Target, Response regulatory domain-containing protein: MPKTILAVDDEESLLRLYERALSDRGYMITLANGTTRARALMGANSYDLLITDLMLGDGSGTELIELAAAGNGKTKCILITGSVKHCEMPLFAEKYGLKGFFEKPFSIEALQGLVKEILQEPA

Starting nanobody, numbered sequentially along its chain: QVKLQESGGGLVQPGGSLRLSCASSVPLFSLYHMGWYRQAPGKQRELVAGIDSGGSTEYADSVKGRFTISRDDAKNTVFLQMNSLTTEDTAVYYCNALSKAGGRFTLYWGQGTQVTVSS

Structure prediction before any mutation:
Amino acid sequence: MPKTILAVDDEESLLRLYERALSDRGYMITLANGTTRARALMGANSYDLLITDLMLGDGSGTELIELAAAGNGKTKCILITGSVKHCEMPLFAEKYGLKGFFEKPFSIEALQGLVKEILQEPA
Amino acid sequence: QVKLQESGGGLVQPGGSLRLSCASSVPLFSLYHMGWYRQAPGKQRELVAGIDSGGSTEYADSVKGRFTISRDDAKNTVFLQMNSLTTEDTAVYYCNALSKAGGRFTLYWGQGTQVTVSS
Repeated sequence: MPKTILAVDDEESLLRLYERALSDRGYMITLANGTTRARALMGANSYDLLITDLMLGDGSGTELIELAAAGNGKTKCILITGSVKHCEMPLFAEKYGLKGFFEKPFSIEALQGLVKEILQEPA
Repeated sequence: QVKLQESGGGLVQPGGSLRLSCASSVPLFSLYHMGWYRQAPGKQRELVAGIDSGGSTEYADSVKGRFTISRDDAKNTVFLQMNSLTTEDTAVYYCNALSKAGGRFTLYWGQGTQVTVSS
């Protein structure tokens, strides 16, 4: 029963990095390049983890986080963003129940570590 | 396990003052962005005041001029001085600590302290 991850970003190079870094760790990863594709995938499948960029070419990652919450409520979420004011970040994380929050550029090793914590058990 | 502990809340009459404290056990406290947030019954949590690692401050419009955030890095403590209180300031007040490493944000919330402004 491998854990399933949906990773959403309109940047192709980052999607490929996600695929390599997370597939090598034994996760079943599905990639989407925007909200349209991600919504279709989420409508047809259930995922253990959603990793999404905040700003996608055809919409916002918060739409996807809200969709995950409205579904079975079990999908955990990590948000990736270019910039959010530091004073607003705690409210953002609290409002959306985020398990992780990253600013670009970020360490892929830090992301891999957080994914392991979220999907397996704390270290 | 508890990284932040608020104190100083209580019952106060309109026009009064309170000073909140948030004692921290986070490592490298001086590098954290610290903030006070509040939540009234039935409302979403909102920013009250923030102070970055360099001492720059910001305030919600509703408290500007009445509230002052400050920090004492030697004592790992952040404060909120609240003057000219009104019933609209009644809420649970929460301390928050935020840091960033490797692009990952880490944050902690305190348990909150009740402030009640009532005649």

All structures and outcomes below reflect how a predictive model saw the interface, and none was measured in a laboratory.

## Step 1: H33Y

His33, in the binder's CDR1, lay against target His86 and hydrogen-bonded to it. H33Y was predicted to be tolerated, and the starting design remained the current lead. Tyrosine lost the bond but touched both His86 and Cys87 of the target, apparently an even trade.

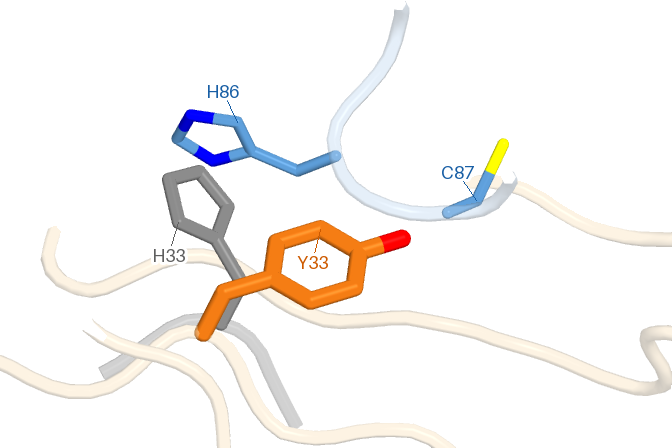
H33Y beside target His86 and Cys87, with the old side chain gray, the new one orange and target residues blue. Here and below, any dashes link polar atoms that lie close in one sampled model; the text counts only contacts that most of the models share.

## Step 2: G103R

G103R replaced a CDR3 glycine whose backbone hydrogen-bonded to that of target Glu103. Predicted affinity was far lower. Arginine kept the bond, added a salt bridge to the same glutamate and reached target Pro105 and Phe106, but binder Gly102 lost its backbone bond to target Ser107. Loop geometry may have mattered more than added contacts.

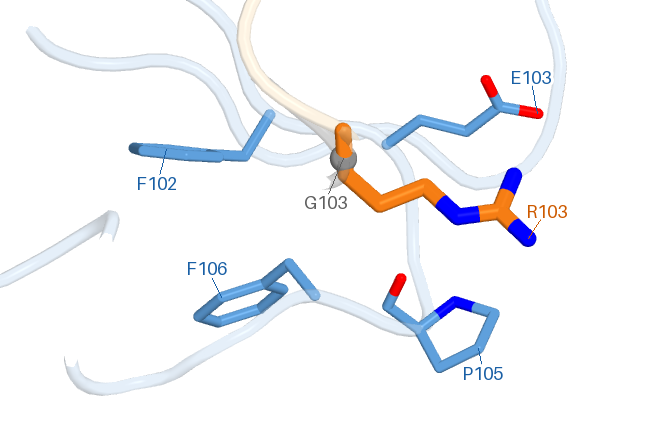
G103R with target Phe102, Glu103, Pro105 and Phe106.

## Step 3: L98R + G103M

This pair changed the same glycine and binder Leu98, which touched target His86 and Met89. It was predicted to be severely damaging. The binder shifted: Arg98 bonded to the backbone of target His86, Met103 found no stable partner, and links to target Glu103 and Ser107 disappeared. Either substitution could have displaced the loop.

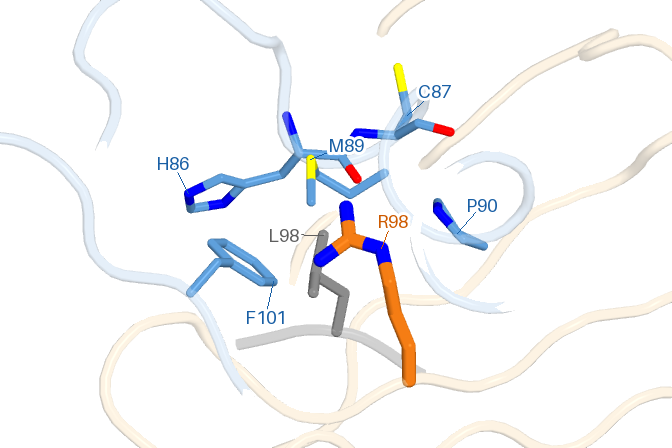
L98R with target His86, Met89 and Pro90.

## Step 4: K100H + R104V

Binder Lys100 and Arg104 formed salt bridges with target Glu103 and Glu117, respectively, and the arginine also rested on target Phe102 and Leu114. Replacing both was expected to reduce affinity. Val104 retained the hydrophobic contacts and added target Ala110, while His100 only grazed target Glu103. The missing salt bridges were the likely cost, although their shares could not be separated.

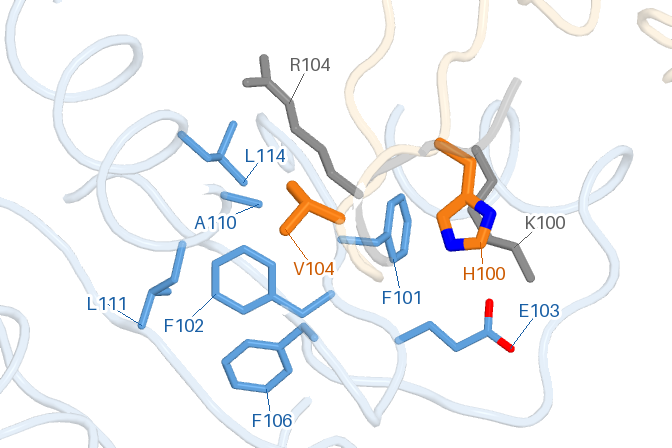
K100H + R104V with target Phe102, Glu103, Ala110 and Leu114.

## Step 5: S99T + L107F

In CDR3, Ser99 had no persistent target contact, and Leu107 merely brushed target Pro90 and Ala93. With S99T + L107F, predicted affinity was higher, and this variant became the current lead. Phe107 settled against target Met89 and Ala93, and binder Trp109 bonded to target Glu94, although binder His33 loosened from target His86. The aromatic ring plausibly filled space better, but an indirect effect of Thr99, still without a steady partner, remained possible.

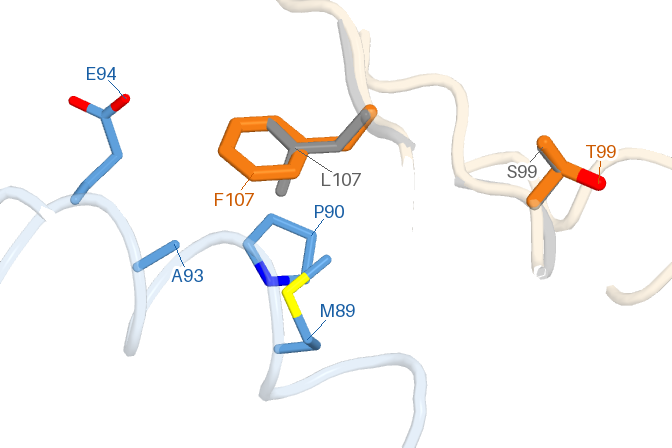
S99T + L107F with target Met89, Pro90, Ala93 and Glu94.

## Step 6: G103L

G103L put a branched hydrophobic residue where glycine paired with the backbone of target Glu103. It was expected to reduce affinity sharply. Leucine touched target Ala110, but the backbone bonds to target Glu103 and Ser107 both vanished, suggesting that the loop had to rearrange to house it.

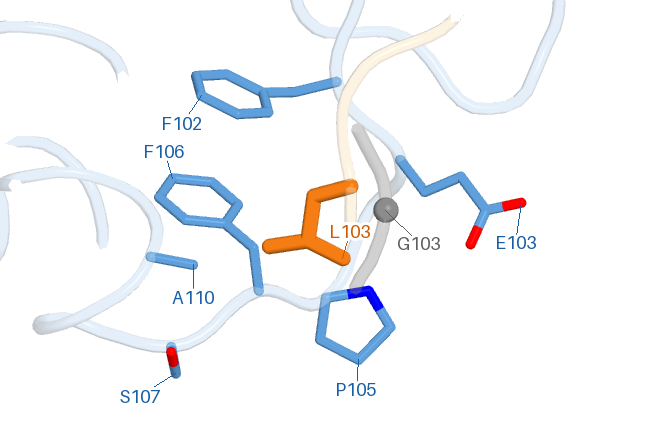
G103L with target Glu103, Ser107 and Ala110.

## Step 7: F107W

F107W enlarged the binder ring lying on target Met89 and Ala93. The substitution was predicted to be advantageous and was carried forward. Tryptophan kept both contacts and extended to the target's Leu98, Gly100 and Phe101, so its broader indole probably buried more of this largely nonpolar surface.

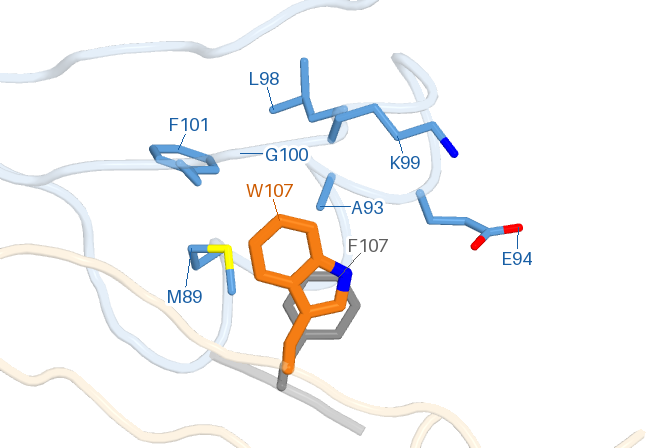
F107W with target Met89, Ala93, Leu98, Gly100 and Phe101.

## Step 8: H33Y + W107F

Binder His33 now only skimmed target His86, whereas Trp107 spanned the patch around target Met89 and Phe101. Predicted affinity was lower after H33Y + W107F. Tyr33 met target His86 and Cys87, and Phe107 reached only target Pro90 and Ala93. Given steps 1 and 7, the smaller ring at 107 was the likelier cause.

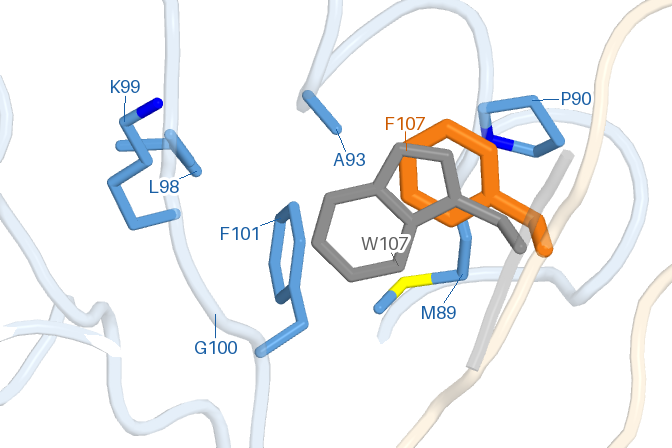
W107F with target Met89, Pro90, Ala93 and Phe101.

## Step 9: G103Y

Tyrosine next replaced binder Gly103, the backbone partner of target Glu103. This was predicted to be strongly damaging. The ring lay on target Phe102 and Ala110, but the backbone bond was lost, as were contacts with target Pro90 and Glu94 elsewhere. Accommodating it seemed to disturb the wider interface.

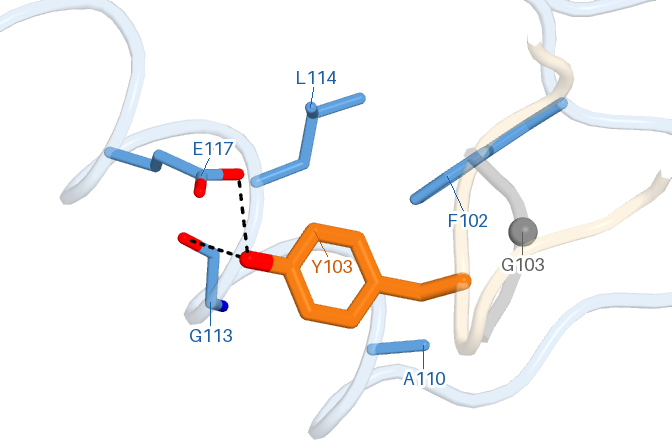
G103Y near target Phe102 and Ala110, with the old binder overlaid on the new pose.

## Step 10: K100R + F105I

Binder Lys100 paired with target Glu103. Binder Phe105 sat among target Val84, His86, Met89 and Phe101 to Glu103, sharing a backbone bond with Phe101. Together, K100R + F105I were expected to reduce affinity. The salt bridge and backbone bond survived, and Arg100 reached target His86, but Ile105 touched only target Met89, Phe101 and Glu103. Reduced packing may have contributed, though neither substitution was tested alone.

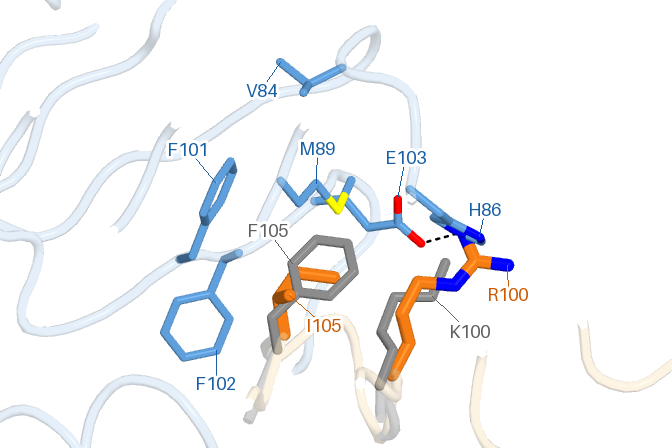
K100R + F105I with target Val84, His86, Met89, Phe101 and Glu103.

## Step 11: H33Y

H33Y was applied alone to the current lead, whose His33 made only glancing contact with target His86. Predicted affinity was essentially unchanged, and histidine stayed. Tyrosine again met target His86 and Cys87 to little apparent effect, supporting W107F as the source of the decline in step 8.

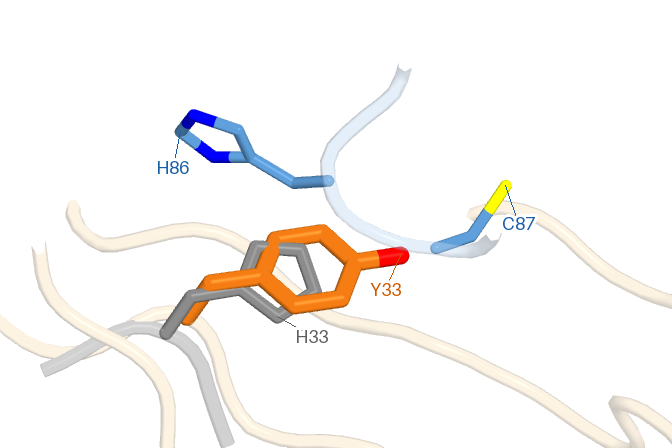
H33Y with target His86 and Cys87.

## Step 12: G103A

G103A added just a methyl group to the binder residue bonded to target Glu103. Predicted affinity was much lower. Alanine preserved that bond and touched target Phe106, yet binder Gly102 lost its bond to target Ser107. The position probably required either glycine's minimal size or a backbone conformation that other residues adopt poorly.

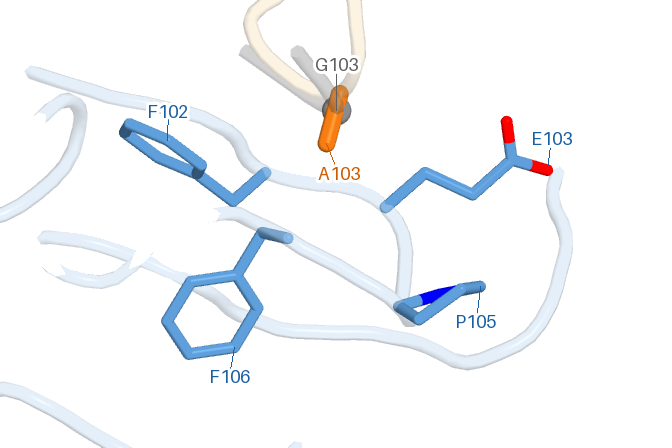
G103A with target Phe102, Glu103, Pro105 and Phe106.

## Step 13: R104N

R104N shortened the binder side chain that lay across target Phe102 and Leu114 and paired with Glu117. It was predicted to be damaging. Of those partners, asparagine retained only Phe102, suggesting that arginine's reach and positive charge suited this site.

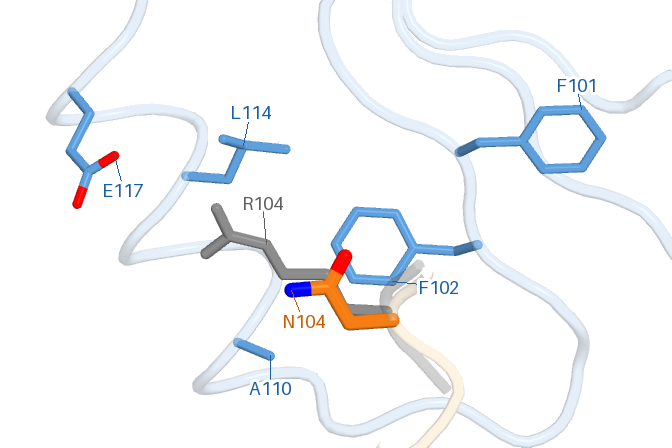
R104N with target Phe102, Leu114 and Glu117.

## Step 14: Y32P + F105I

Tyr32 in CDR1 had no lasting target contact, while binder Phe105 lay between target His86, Met89 and the Phe101 strand. Y32P + F105I was expected to enhance affinity and became the current lead. Pro32 scarcely reached target His86, and Ile105 made the same contacts as in step 10. Binder His33 gained target Cys87, and binder Trp107 gained target Pro90 and a hydrogen bond to Glu94, which binder Arg45 released. Proline may have reshaped CDR1 favorably, but the new residues' own contacts did not explain the gain, and neither could be credited alone.

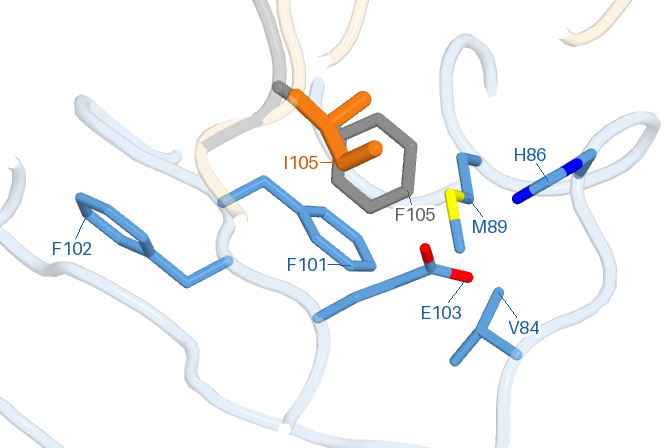
F105I with target His86, Met89, Phe101 and Glu103.

## Step 15: G103K + R104V

These substitutions replaced binder Gly103, bonded to target Glu103, and Arg104, paired with target Glu117. The combination was predicted to be highly damaging. Lys103 contacted target Phe102, Glu103, Pro105 and Phe106, but the loop's bond to target Ser107 broke, and valine could not form the salt bridge. Earlier steps suggested that losing glycine was the larger cost.

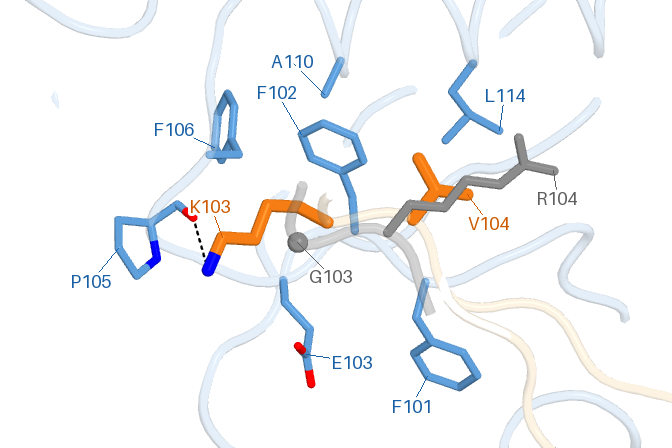
G103K + R104V with target Phe102, Glu103, Pro105, Phe106 and Leu114.

## Step 16: E58R + I105T

Glu58 in CDR2 formed a salt bridge with target Lys85, and binder Ile105 rested on target Met89, Phe101 and Glu103. E58R + I105T was expected to reduce affinity greatly. Arg58 touched target Cys87 but lost the bridge. Thr105 kept its hold on target Phe101 and hydrogen-bonded to Glu103, but left Met89. Charge reversal near a lysine and polarity in a hydrophobic site could both have contributed.

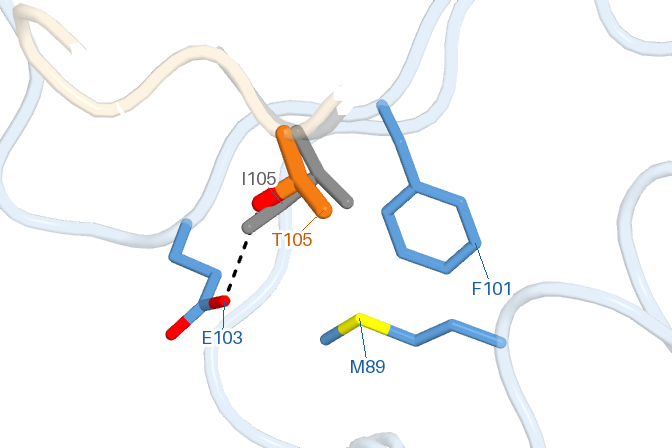
I105T with target Met89, Phe101 and Glu103.

## What the predictions favored

The best design came from step 14 and carried Y32P + S99T + F105I + L107W relative to the start. Its predicted affinity was far higher than the starting design's, and its interface was modelled with confidence.

Final sequence: QVKLQESGGGLVQPGGSLRLSCASSVPLFSLPHMGWYRQAPGKQRELVAGIDSGGSTEYADSVKGRFTISRDDAKNTVFLQMNSLTTEDTAVYYCNALTKAGGRITWYWGQGTQVTVSS

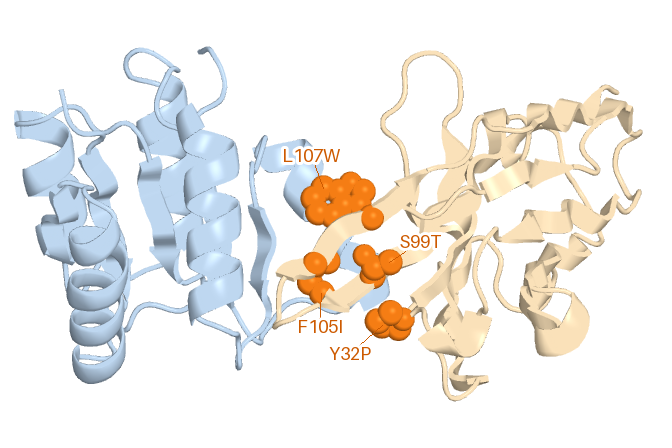
The final complex, with the target pale blue, the binder pale orange and side chains differing from the start as orange spheres.

The predictions favored a CDR3 whose backbone, at positions 102, 103 and 105, bonded to target Ser107, Glu103 and Phe101, respectively. Glycine at binder position 103 was the clearest requirement: every variant replacing it fared far worse, even when it added contacts.

Around this backbone pairing, the preferred binder had a large aromatic at 107, best tryptophan, against the target helix bearing Ala93, and a hydrophobic residue at 105. Isoleucine there was favored alongside Pro32 but not alongside Arg100, while position 33 accepted histidine or tyrosine. Binder Arg104 supplied both packing and a charge opposite target Glu117. Binder Lys100 and Glu58 complemented target Glu103 and Lys85, and binder Leu98 lay on target His86, although these three were changed only in pairs of substitutions. The predictions argued against any side chain at 103, a short neutral residue at 104 and, less certainly, arginine at 58 or 98 or a polar residue at 105.